# Fitting an antibody to a charged and aromatic site on a DUF3263 protein

A surface that mixes basic, amide and aromatic side chains poses a problem of compromise: a binder must cover the nonpolar parts while replacing the water it strips from the polar ones. The target here, a DUF3263 domain-containing protein from Micrococcales, presents such a surface across its helices and a connecting loop. All structures and binding changes described below are computational predictions, not experimental observations.

Target sequence: MAILQFERQWWKYAGAKEAAIKELFDMSSTRYYQVLNALIDNPAALAADPMLIKRLRRLRSQRQRTRQARRLGVTV

Starting antibody Fv: VH: EVQLVQSGAEVKKPGASVKVSCKASGYTITEFGIYWVRQAPGQGLEWIGEINLFIKIRNFNEKFKSRATLTVDTSTSTAYLELSSLRSEDTAVYYCARPGMDDYWGQGTLVTVSS VL: DIQMTQSPSSLSASVGDRVTITCKASQNIDDYLAWFQQKPGKAPKGLINSTSLLESGVPSRFSGSGSGTDFTLTISSLQPEDFATYYCQQANSVPATFGQGTKVEIK

The two are predicted to dock like this:
């Protein structure tokens, strides 16, 4: 799962995440996050790497709360 | 167990180069990136750059870009920082790190640049 | 470059105190903010990713909050082993940049 491997390391990595996504996966940010969100909710992914998936779910929840509080939906 | 073990302390003269090694064990070095960070005596942390063979990038702090070279030898699972044209202000402890959900740091390598 | 400014530069506190350290970014970094602990003579140790997500083995007395430009590290009940310097780091843009550090001393 190349997307999950990318997410395992993209926590303190100083780089343009959108540009890296395009380079590695040939995806827009919108398409990438659609795929990632589906993957995070997949029971098979949770079984394969519970720690990563649980942290990604927590991060998603944090970002949803921030968007609701700030009325911002765009990541730079 | 993930470990990063760095080469020993170095003493250099101004104008010389230094090559610091960072041997990775407990994982496949091509699957994660390596950061390089330095800390001058009594000072804070300064990011030098990164190399990541999985996502195929190499980025530098512009301050170091003309003098720093980052490489990985996959056969020995070892990352390298080479810094050329050394000056006294390059005296610092140099760290390698594997950033991620959990960080792993090398023990640091003191490089002293003096006449 | 994105500048990261920590406050205070140093503080003295007693065991059991609640300690708050702030970190301000010169521009929006969303939640791409990490916290590190460094004890004298040791490599830095990662504490928190993405503003609030604790790394493995980090005690629950550590917490992080904030978004955008203003971020906080809180130690709810300071312990003797928490004597250290704390750094924030933005992970939004190249180059990665650290705050100048906050030295926490036990009174």
């Amino acid at each position: 799962m190349a997307i999950l491997q990318f997410e395992r390391q993209w926590w303190k990595y100083a780089g343009a995440k959108e540009a890296a996504i395009k380079e590695l996966f040939d995806m827009s940010s919108t398409r990438y996050y659609q795929v990632l969100n589906a993957l995070i909710d997949n029971p098979a992914a949770l079984a394969a790497d519970p720690m990563l998936i649980k942290r990604l779910r927590r991060l998603r929840s944090q970002r949803q709360r921030t968007r609701q509080a700030r009325r911002l939906g765009v990541t730079v | 167990e993930v470990q990063l073990v760095q080469s020993g302390a170095e003493v250099k003269k101004p104008g010389a180069s230094v090559k610091v090694s960072c041997k990775a064990s407990g994982y496949t070095i091509t699957e994660f990136g390596i950061y390089w960070v330095r800390q001058a005596p009594g000072q804070g942390l300064e990011w030098i750059g990164e190399i990541n063979l999985f996502i195929k990038i190499r980025n530098f702090n512009e301050k170091f870009k003309s003098r720093a070279t980052l490489t990985v030898d996959t056969s020995t699972s070892t990352a390298y920082l080479e810094l050329s044209s050394l000056r006294s202000e390059d005296t610092a402890v140099y760290y390698c790190a594997r950033p991620g959900m959990d960080d792993y740091w090398g023990q640091g390598t003191l490089v002293t640049v003096s006449s | 470059d994105i500048q990261m400014t920590q406050s205070p530069s140093s503080l003295s506190a007693s065991v059991g105190d609640r300690v708050t350290i702030t970190c301000k970014a010169s521009q929006n970094i969303d939640d791409y903010l990490a916290w590190f602990q460094q004890k004298p003579g040791k490599a830095p140790k990662g504490l928190i990713n993405s503003t609030s997500l604790l790394e493995s083995g980090v005690p629950s007395r550590f917490s992080g909050s904030g978004s955008g430009t203003d971020f906080t590290l809180t130690i709810s009940s300071l312990q003797p082993e928490d004597f250290a310097t704390y750094y924030c780091q933005q992970a939004n843009s190249v180059p990665a940049t650290f705050g100048q550090g906050t030295k926490v001393e036990i009174k």

Binder residues are marked HC (heavy chain) or LC (light chain) and numbered sequentially along each chain; unmarked residues belong to the target. Each mutant is compared with the parent, the best design so far.

## HC E31D/LC A91L

HC E31D/LC A91L is predicted to weaken binding and is not kept. In CDR-H1, HC Asp31 retains the backbone hydrogen bonds to Gln5 and Gln9. In CDR-L3, LC Ala91 rests against Lys12, whereas leucine only grazes the loop, and LC Ala34 and LC Phe36 also lose that lysine. Crowding is plausible, although the edits are not tested separately.

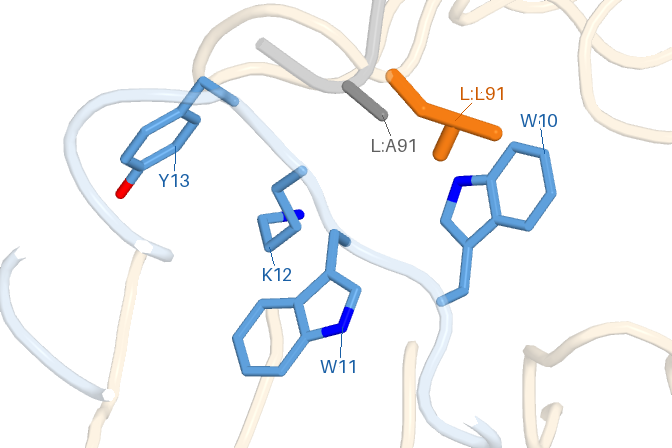
LC A91L is shown with the old side chain in gray, the new in orange, and target Trp10, Trp11, Lys12 and Tyr13 in blue. Throughout, dashed lines are the polar contacts of just the one model drawn; a bond that most other predictions lack is treated as absent in the text.

## HC E50M

HC E50M is expected to hurt, so the parent stands. The CDR-H2 glutamate lies against Tyr13, while methionine finds no lasting partner, and some LC packing around Lys12 disappears. Greater hydrophobicity alone does not appear to secure contact with the aromatic ring.

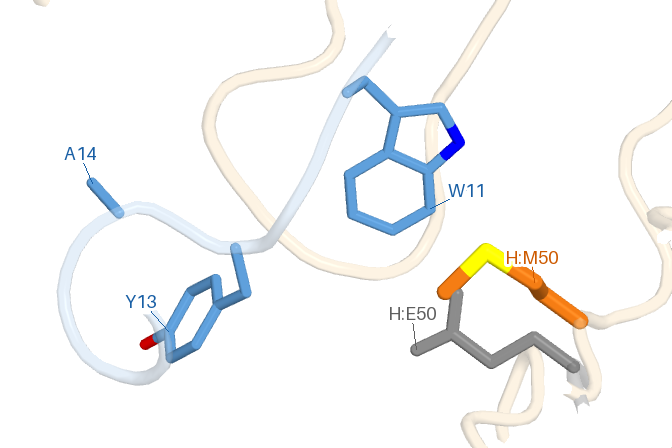
HC E50M is shown beside target Trp11, Tyr13 and Ala14.

## HC N52Y

The HC N52Y mutant is less likely to bind, by the model, and is dropped. The CDR-H2 asparagine touches Tyr13 and hydrogen-bonds to Gln9. Tyrosine spreads across Trp10, Tyr13 and Ala16 but gives up that bond, and HC Ile55 leaves Phe6. The added packing apparently fails to repay these losses.

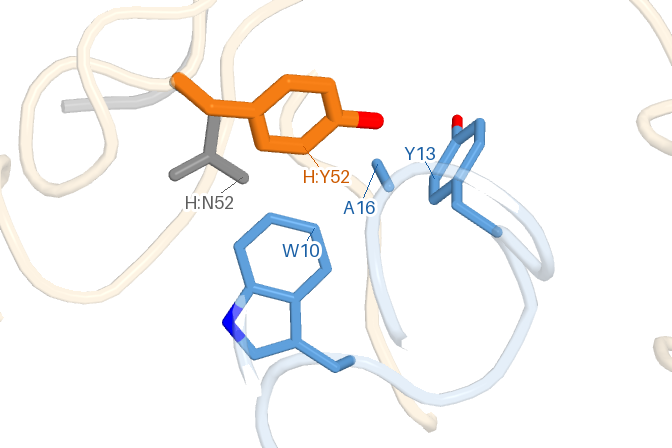
HC N52Y is shown near target Trp10, Tyr13 and Ala16, with the old binder laid onto the new pose.

## LC S56Q

LC S56Q leaves predicted binding about the same and is not adopted. This CDR-L2 position trades a hydrogen bond to Arg55 for contact with Met51. Elsewhere, hydrogen bonds form to Arg63 and Tyr13, while Lys12 loses some packing and its salt bridge to LC Glu55. The gains and losses may roughly cancel.

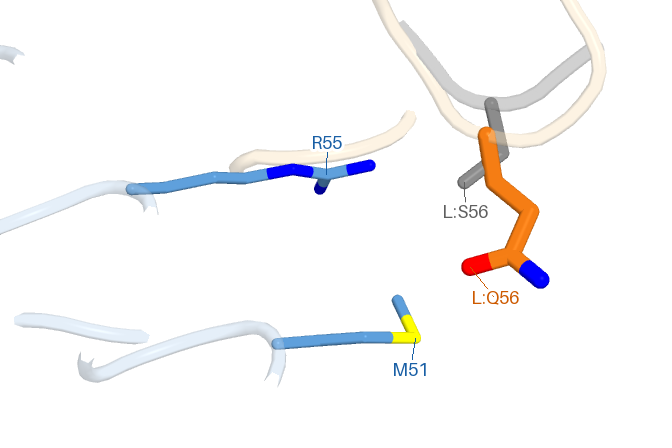
LC S56Q is shown with target Met51 and Arg55.

## HC G100A/LC D31E

Weaker binding is predicted for HC G100A/LC D31E, and the parent stays. In CDR-H3, alanine loses the backbone hydrogen bond that glycine makes to Lys12. In CDR-L1, glutamate preserves the Arg63 salt bridge and reaches Leu59 but forfeits the hydrogen bond to Gln62. Either loss could matter; glycine may allow a close approach that even a methyl group obstructs.

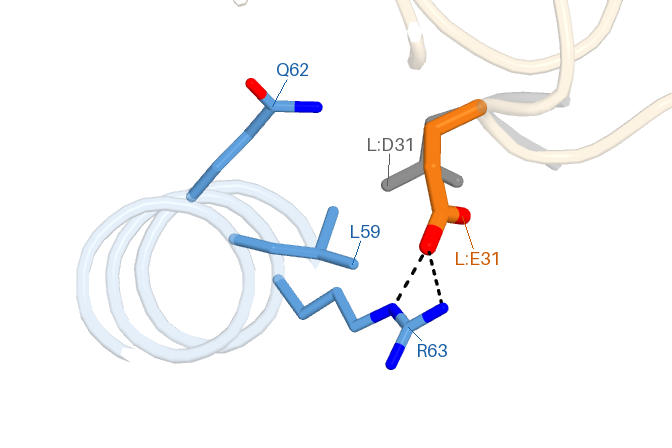
LC D31E is shown with target Leu59, Gln62 and Arg63.

## HC D102F/LC N49I

HC D102F/LC N49I is expected to hurt and is set aside. In CDR-H3, phenylalanine replaces the Arg55 salt bridge with packing against Met51 and Arg55. In the LC framework, isoleucine keeps contact with Trp11 but loses the asparagine's packing and hydrogen bond with Lys12. Both edits take a polar partner from a basic residue, a likely cost despite a new bridge from LC Glu55 to Arg55.

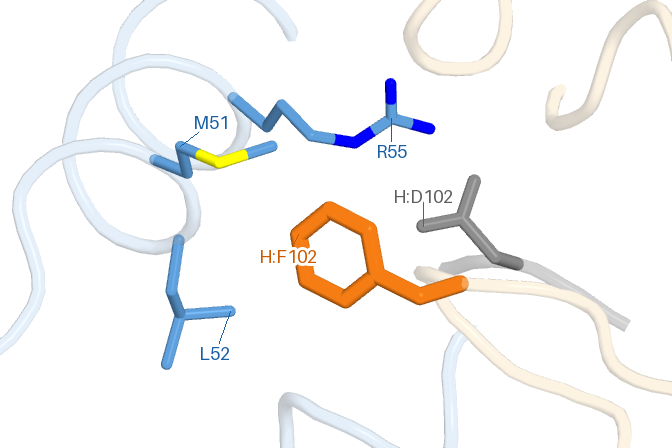
HC D102F is shown beside target Met51, Leu52 and Arg55.

## HC D102W

HC D102W is predicted to weaken binding, leaving the parent in place. Tryptophan contacts Met51 but cannot pair with the charge of Arg55. The pose shifts, and Lys12 exchanges its salt bridge with HC Asp103 for one with HC Glu50. Together with the phenylalanine mutant, this suggests that aromatic bulk substitutes poorly for the carboxylate.

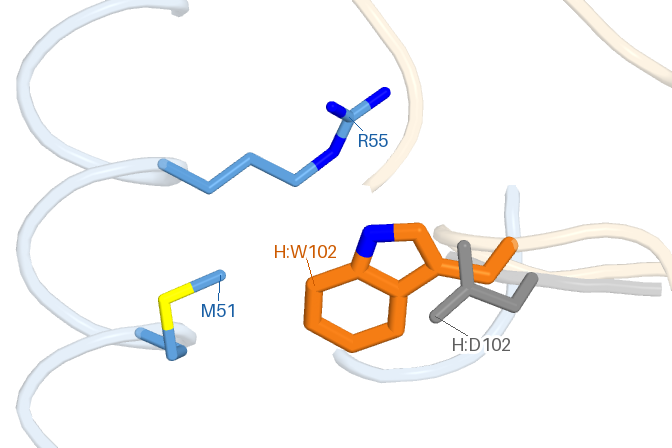
HC D102W is shown with target Met51 and Arg55.

## HC E31S/LC N49Y

By the model, HC E31S/LC N49Y is less likely to bind, and neither edit is retained. HC Ser31 maintains the backbone bonds to Gln5 and Gln9. LC Tyr49, like isoleucine before it, touches Trp11 but loses Lys12, while LC Leu53 leaves Trp11. The repeated pattern casts suspicion on the LC edit without isolating it.

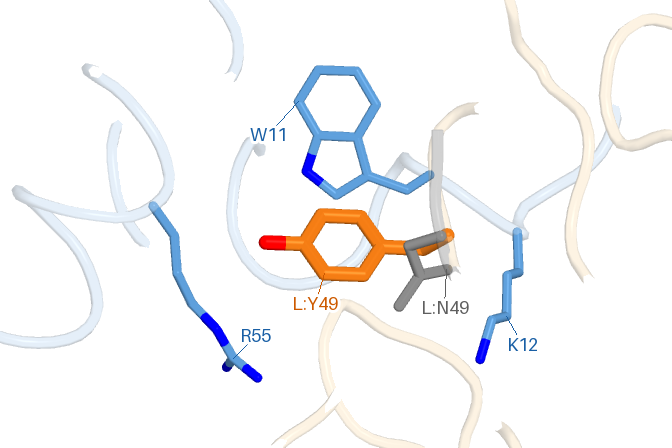
LC N49Y is shown near target Trp11, Lys12 and Arg55.

## HC F54R

HC F54R is expected to hurt and is not carried forward. The CDR-H2 phenylalanine covers Gln5, Phe6 and Leu24; arginine keeps Leu24 and hydrogen-bonds to Gln9. The binder shifts, however, losing the bonds from HC Asn52 to Gln9 and from the HC Met101 backbone to Arg55. Accommodating the long, charged side chain may cost more than its new bond returns.

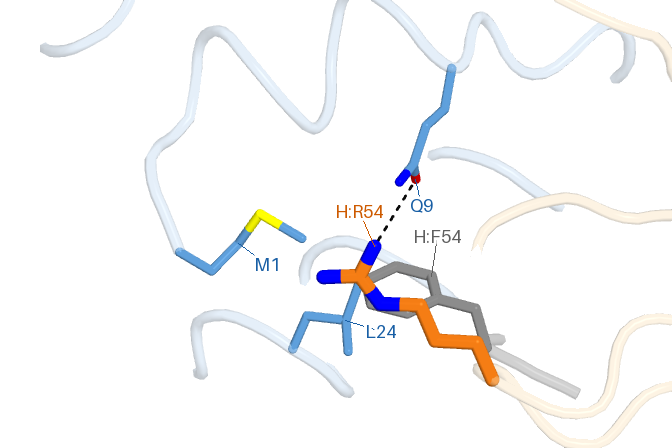
HC F54R is shown with target Met1, Gln9 and Leu24, with the old binder laid onto the new pose.

## LC A34G

With LC A34G, predicted binding weakens, and the parent is retained. Removing this CDR-L1 methyl group ends its contact with Lys12, which also loses packing from LC Phe36 and the hydrogen bond from LC Asn49. The alanine probably helps to seat the lysine among its partners.

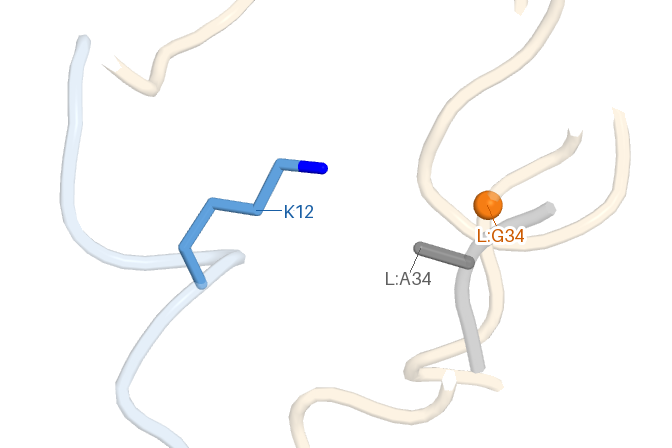
LC A34G is shown beside target Lys12.

## HC G100L/HC D103T

HC G100L/HC D103T is predicted to weaken binding greatly and is discarded. In the parent, both CDR-H3 residues engage Lys12, glycine through its backbone and aspartate through packing and a salt bridge. The mutant cannot be placed reliably on the target, so its contacts are unknown. Added bulk and lost charge beside the lysine offer a possible explanation.

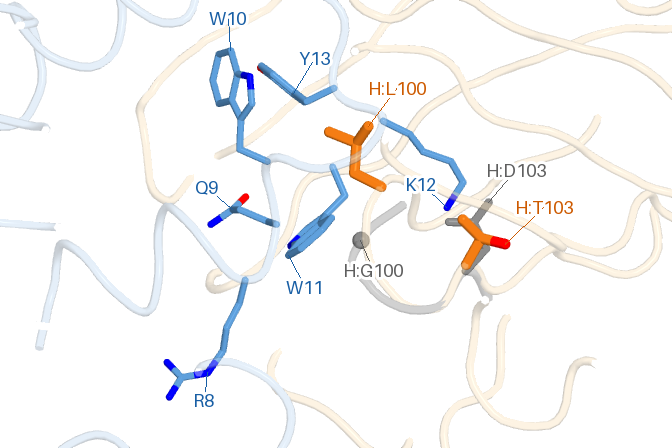
HC G100L/HC D103T is laid onto the earlier design's pose, beside target Arg8 through Tyr13.

## HC E31D/HC M101I

The model finds HC E31D/HC M101I less likely to bind, so the parent remains. HC Asp31 again preserves its backbone bonds. In CDR-H3, isoleucine keeps methionine's backbone bond to Arg8 and its packing with Trp11, Leu52 and Arg55, but loses Met51 and the backbone bond to Arg55. A shorter, branched side chain may fit less well, though a contribution from HC E31D cannot be excluded.

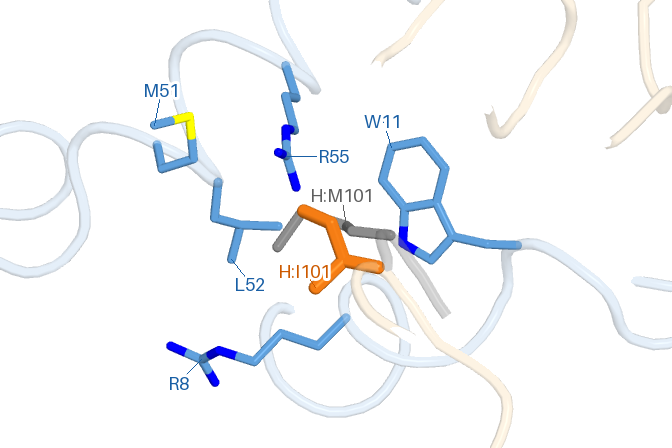
HC M101I is shown among target Arg8, Trp11, Met51, Leu52 and Arg55.

## HC F54Q

HC F54Q is predicted to strengthen binding and becomes the parent. Glutamine gives up the ring's contacts with Gln5, Phe6 and Leu24, instead touching Met1 and hydrogen-bonding to Gln9. Elsewhere, HC Trp47 meets Ala14, HC Glu50 bonds to the Gly15 backbone, and HC Lys56 forms a salt bridge with Glu23. Arginine also reaches Gln9, so that bond alone cannot explain the gain. The smaller, neutral amide may supply it while letting neighbouring residues settle favourably.

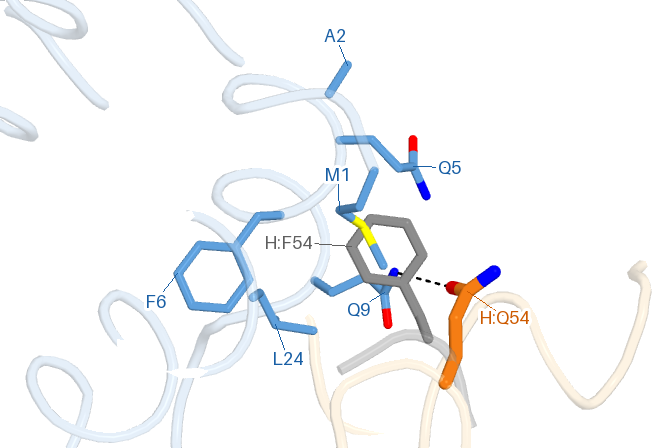
HC F54Q is shown with target Met1, Ala2, Gln5, Phe6, Gln9 and Leu24.

## HC D103M/LC V94A

HC D103M/LC V94A is expected to hurt relative to the new parent and is dropped. Methionine loses the aspartate's packing and salt bridge with Lys12 and finds no stable substitute. In CDR-L3, alanine contacts Tyr13, whereas valine meets Ala14. The pose moves, and HC Glu50 pairs with Lys12. Removing the HC Asp103 charge is a plausible cause, but the LC edit may contribute.

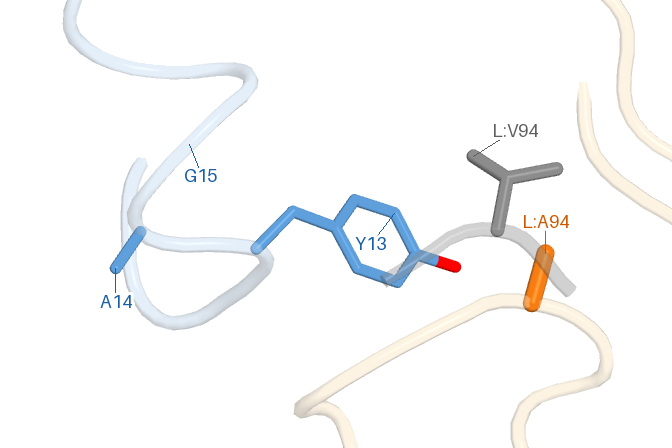
LC V94A is shown near target Tyr13, Ala14 and Gly15.

## HC F32Q/HC I55L

HC F32Q/HC I55L is expected to help, and both edits are kept. In CDR-H1, phenylalanine merely lies against Gln9; glutamine contacts Gln9 and Tyr13, hydrogen-bonding to the backbone of the first and also to the second. In CDR-H2, leucine retains Phe6 and Trp10, adds Gln9, and releases Met1, Tyr13 and Leu24. The new hydrogen bonds may account for the gain, but neither edit can be credited alone.

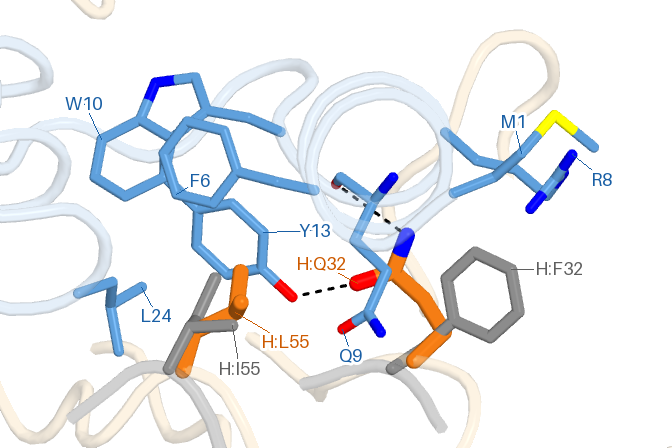
HC F32Q/HC I55L is shown with target residues including Phe6, Gln9, Trp10 and Tyr13.

## The design carrying HC F32Q/HC F54Q/HC I55L

The best design overall combines these HC edits with the original LC. It is predicted to bind far more strongly than the starting antibody, and its interface is modelled with confidence.

Final sequence: VH: EVQLVQSGAEVKKPGASVKVSCKASGYTITEQGIYWVRQAPGQGLEWIGEINLQLKIRNFNEKFKSRATLTVDTSTSTAYLELSSLRSEDTAVYYCARPGMDDYWGQGTLVTVSS VL: DIQMTQSPSSLSASVGDRVTITCKASQNIDDYLAWFQQKPGKAPKGLINSTSLLESGVPSRFSGSGSGTDFTLTISSLQPEDFATYYCQQANSVPATFGQGTKVEIK

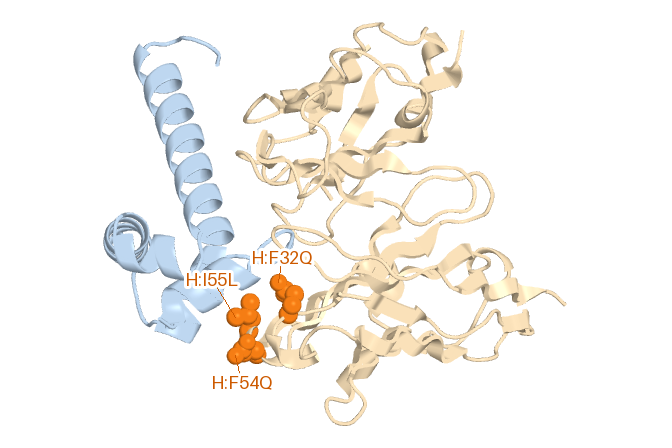
The whole final complex is shown with the target in pale blue, the binder in pale orange, and side chains that differ from the start as orange spheres.

## What this target asks of a binder

Around Gln9 and Tyr13, the predictions favour neutral amides: HC Gln32, HC Asn52 and HC Gln54, with HC Leu55 covering Phe6 and Trp10. HC Glu50 lies against Tyr13 and bonds to the adjoining loop backbone. Tyrosine at HC 52, arginine at HC 54 and methionine at HC 50 are each disfavoured.

At the basic residues, the predictions favour keeping acidic partners: HC Asp103 and LC Glu55 for Lys12, HC Asp102 for Arg55, and LC Asp31 for Arg63. Lys12 also appears to prefer a close enclosure, formed by the small HC Gly100, LC Ala34 and LC Ala91 together with LC Phe36 and the polar LC Asn49. Nearby, the flexible HC Met101 fits against Trp11, Leu52 and Arg55.

Several of these preferences rest on paired edits or on contacts alone and remain tentative. Overall, the predictions argue against crowding or hollowing out the space around Lys12, and against exchanging an established salt bridge or hydrogen bond for hydrophobic bulk.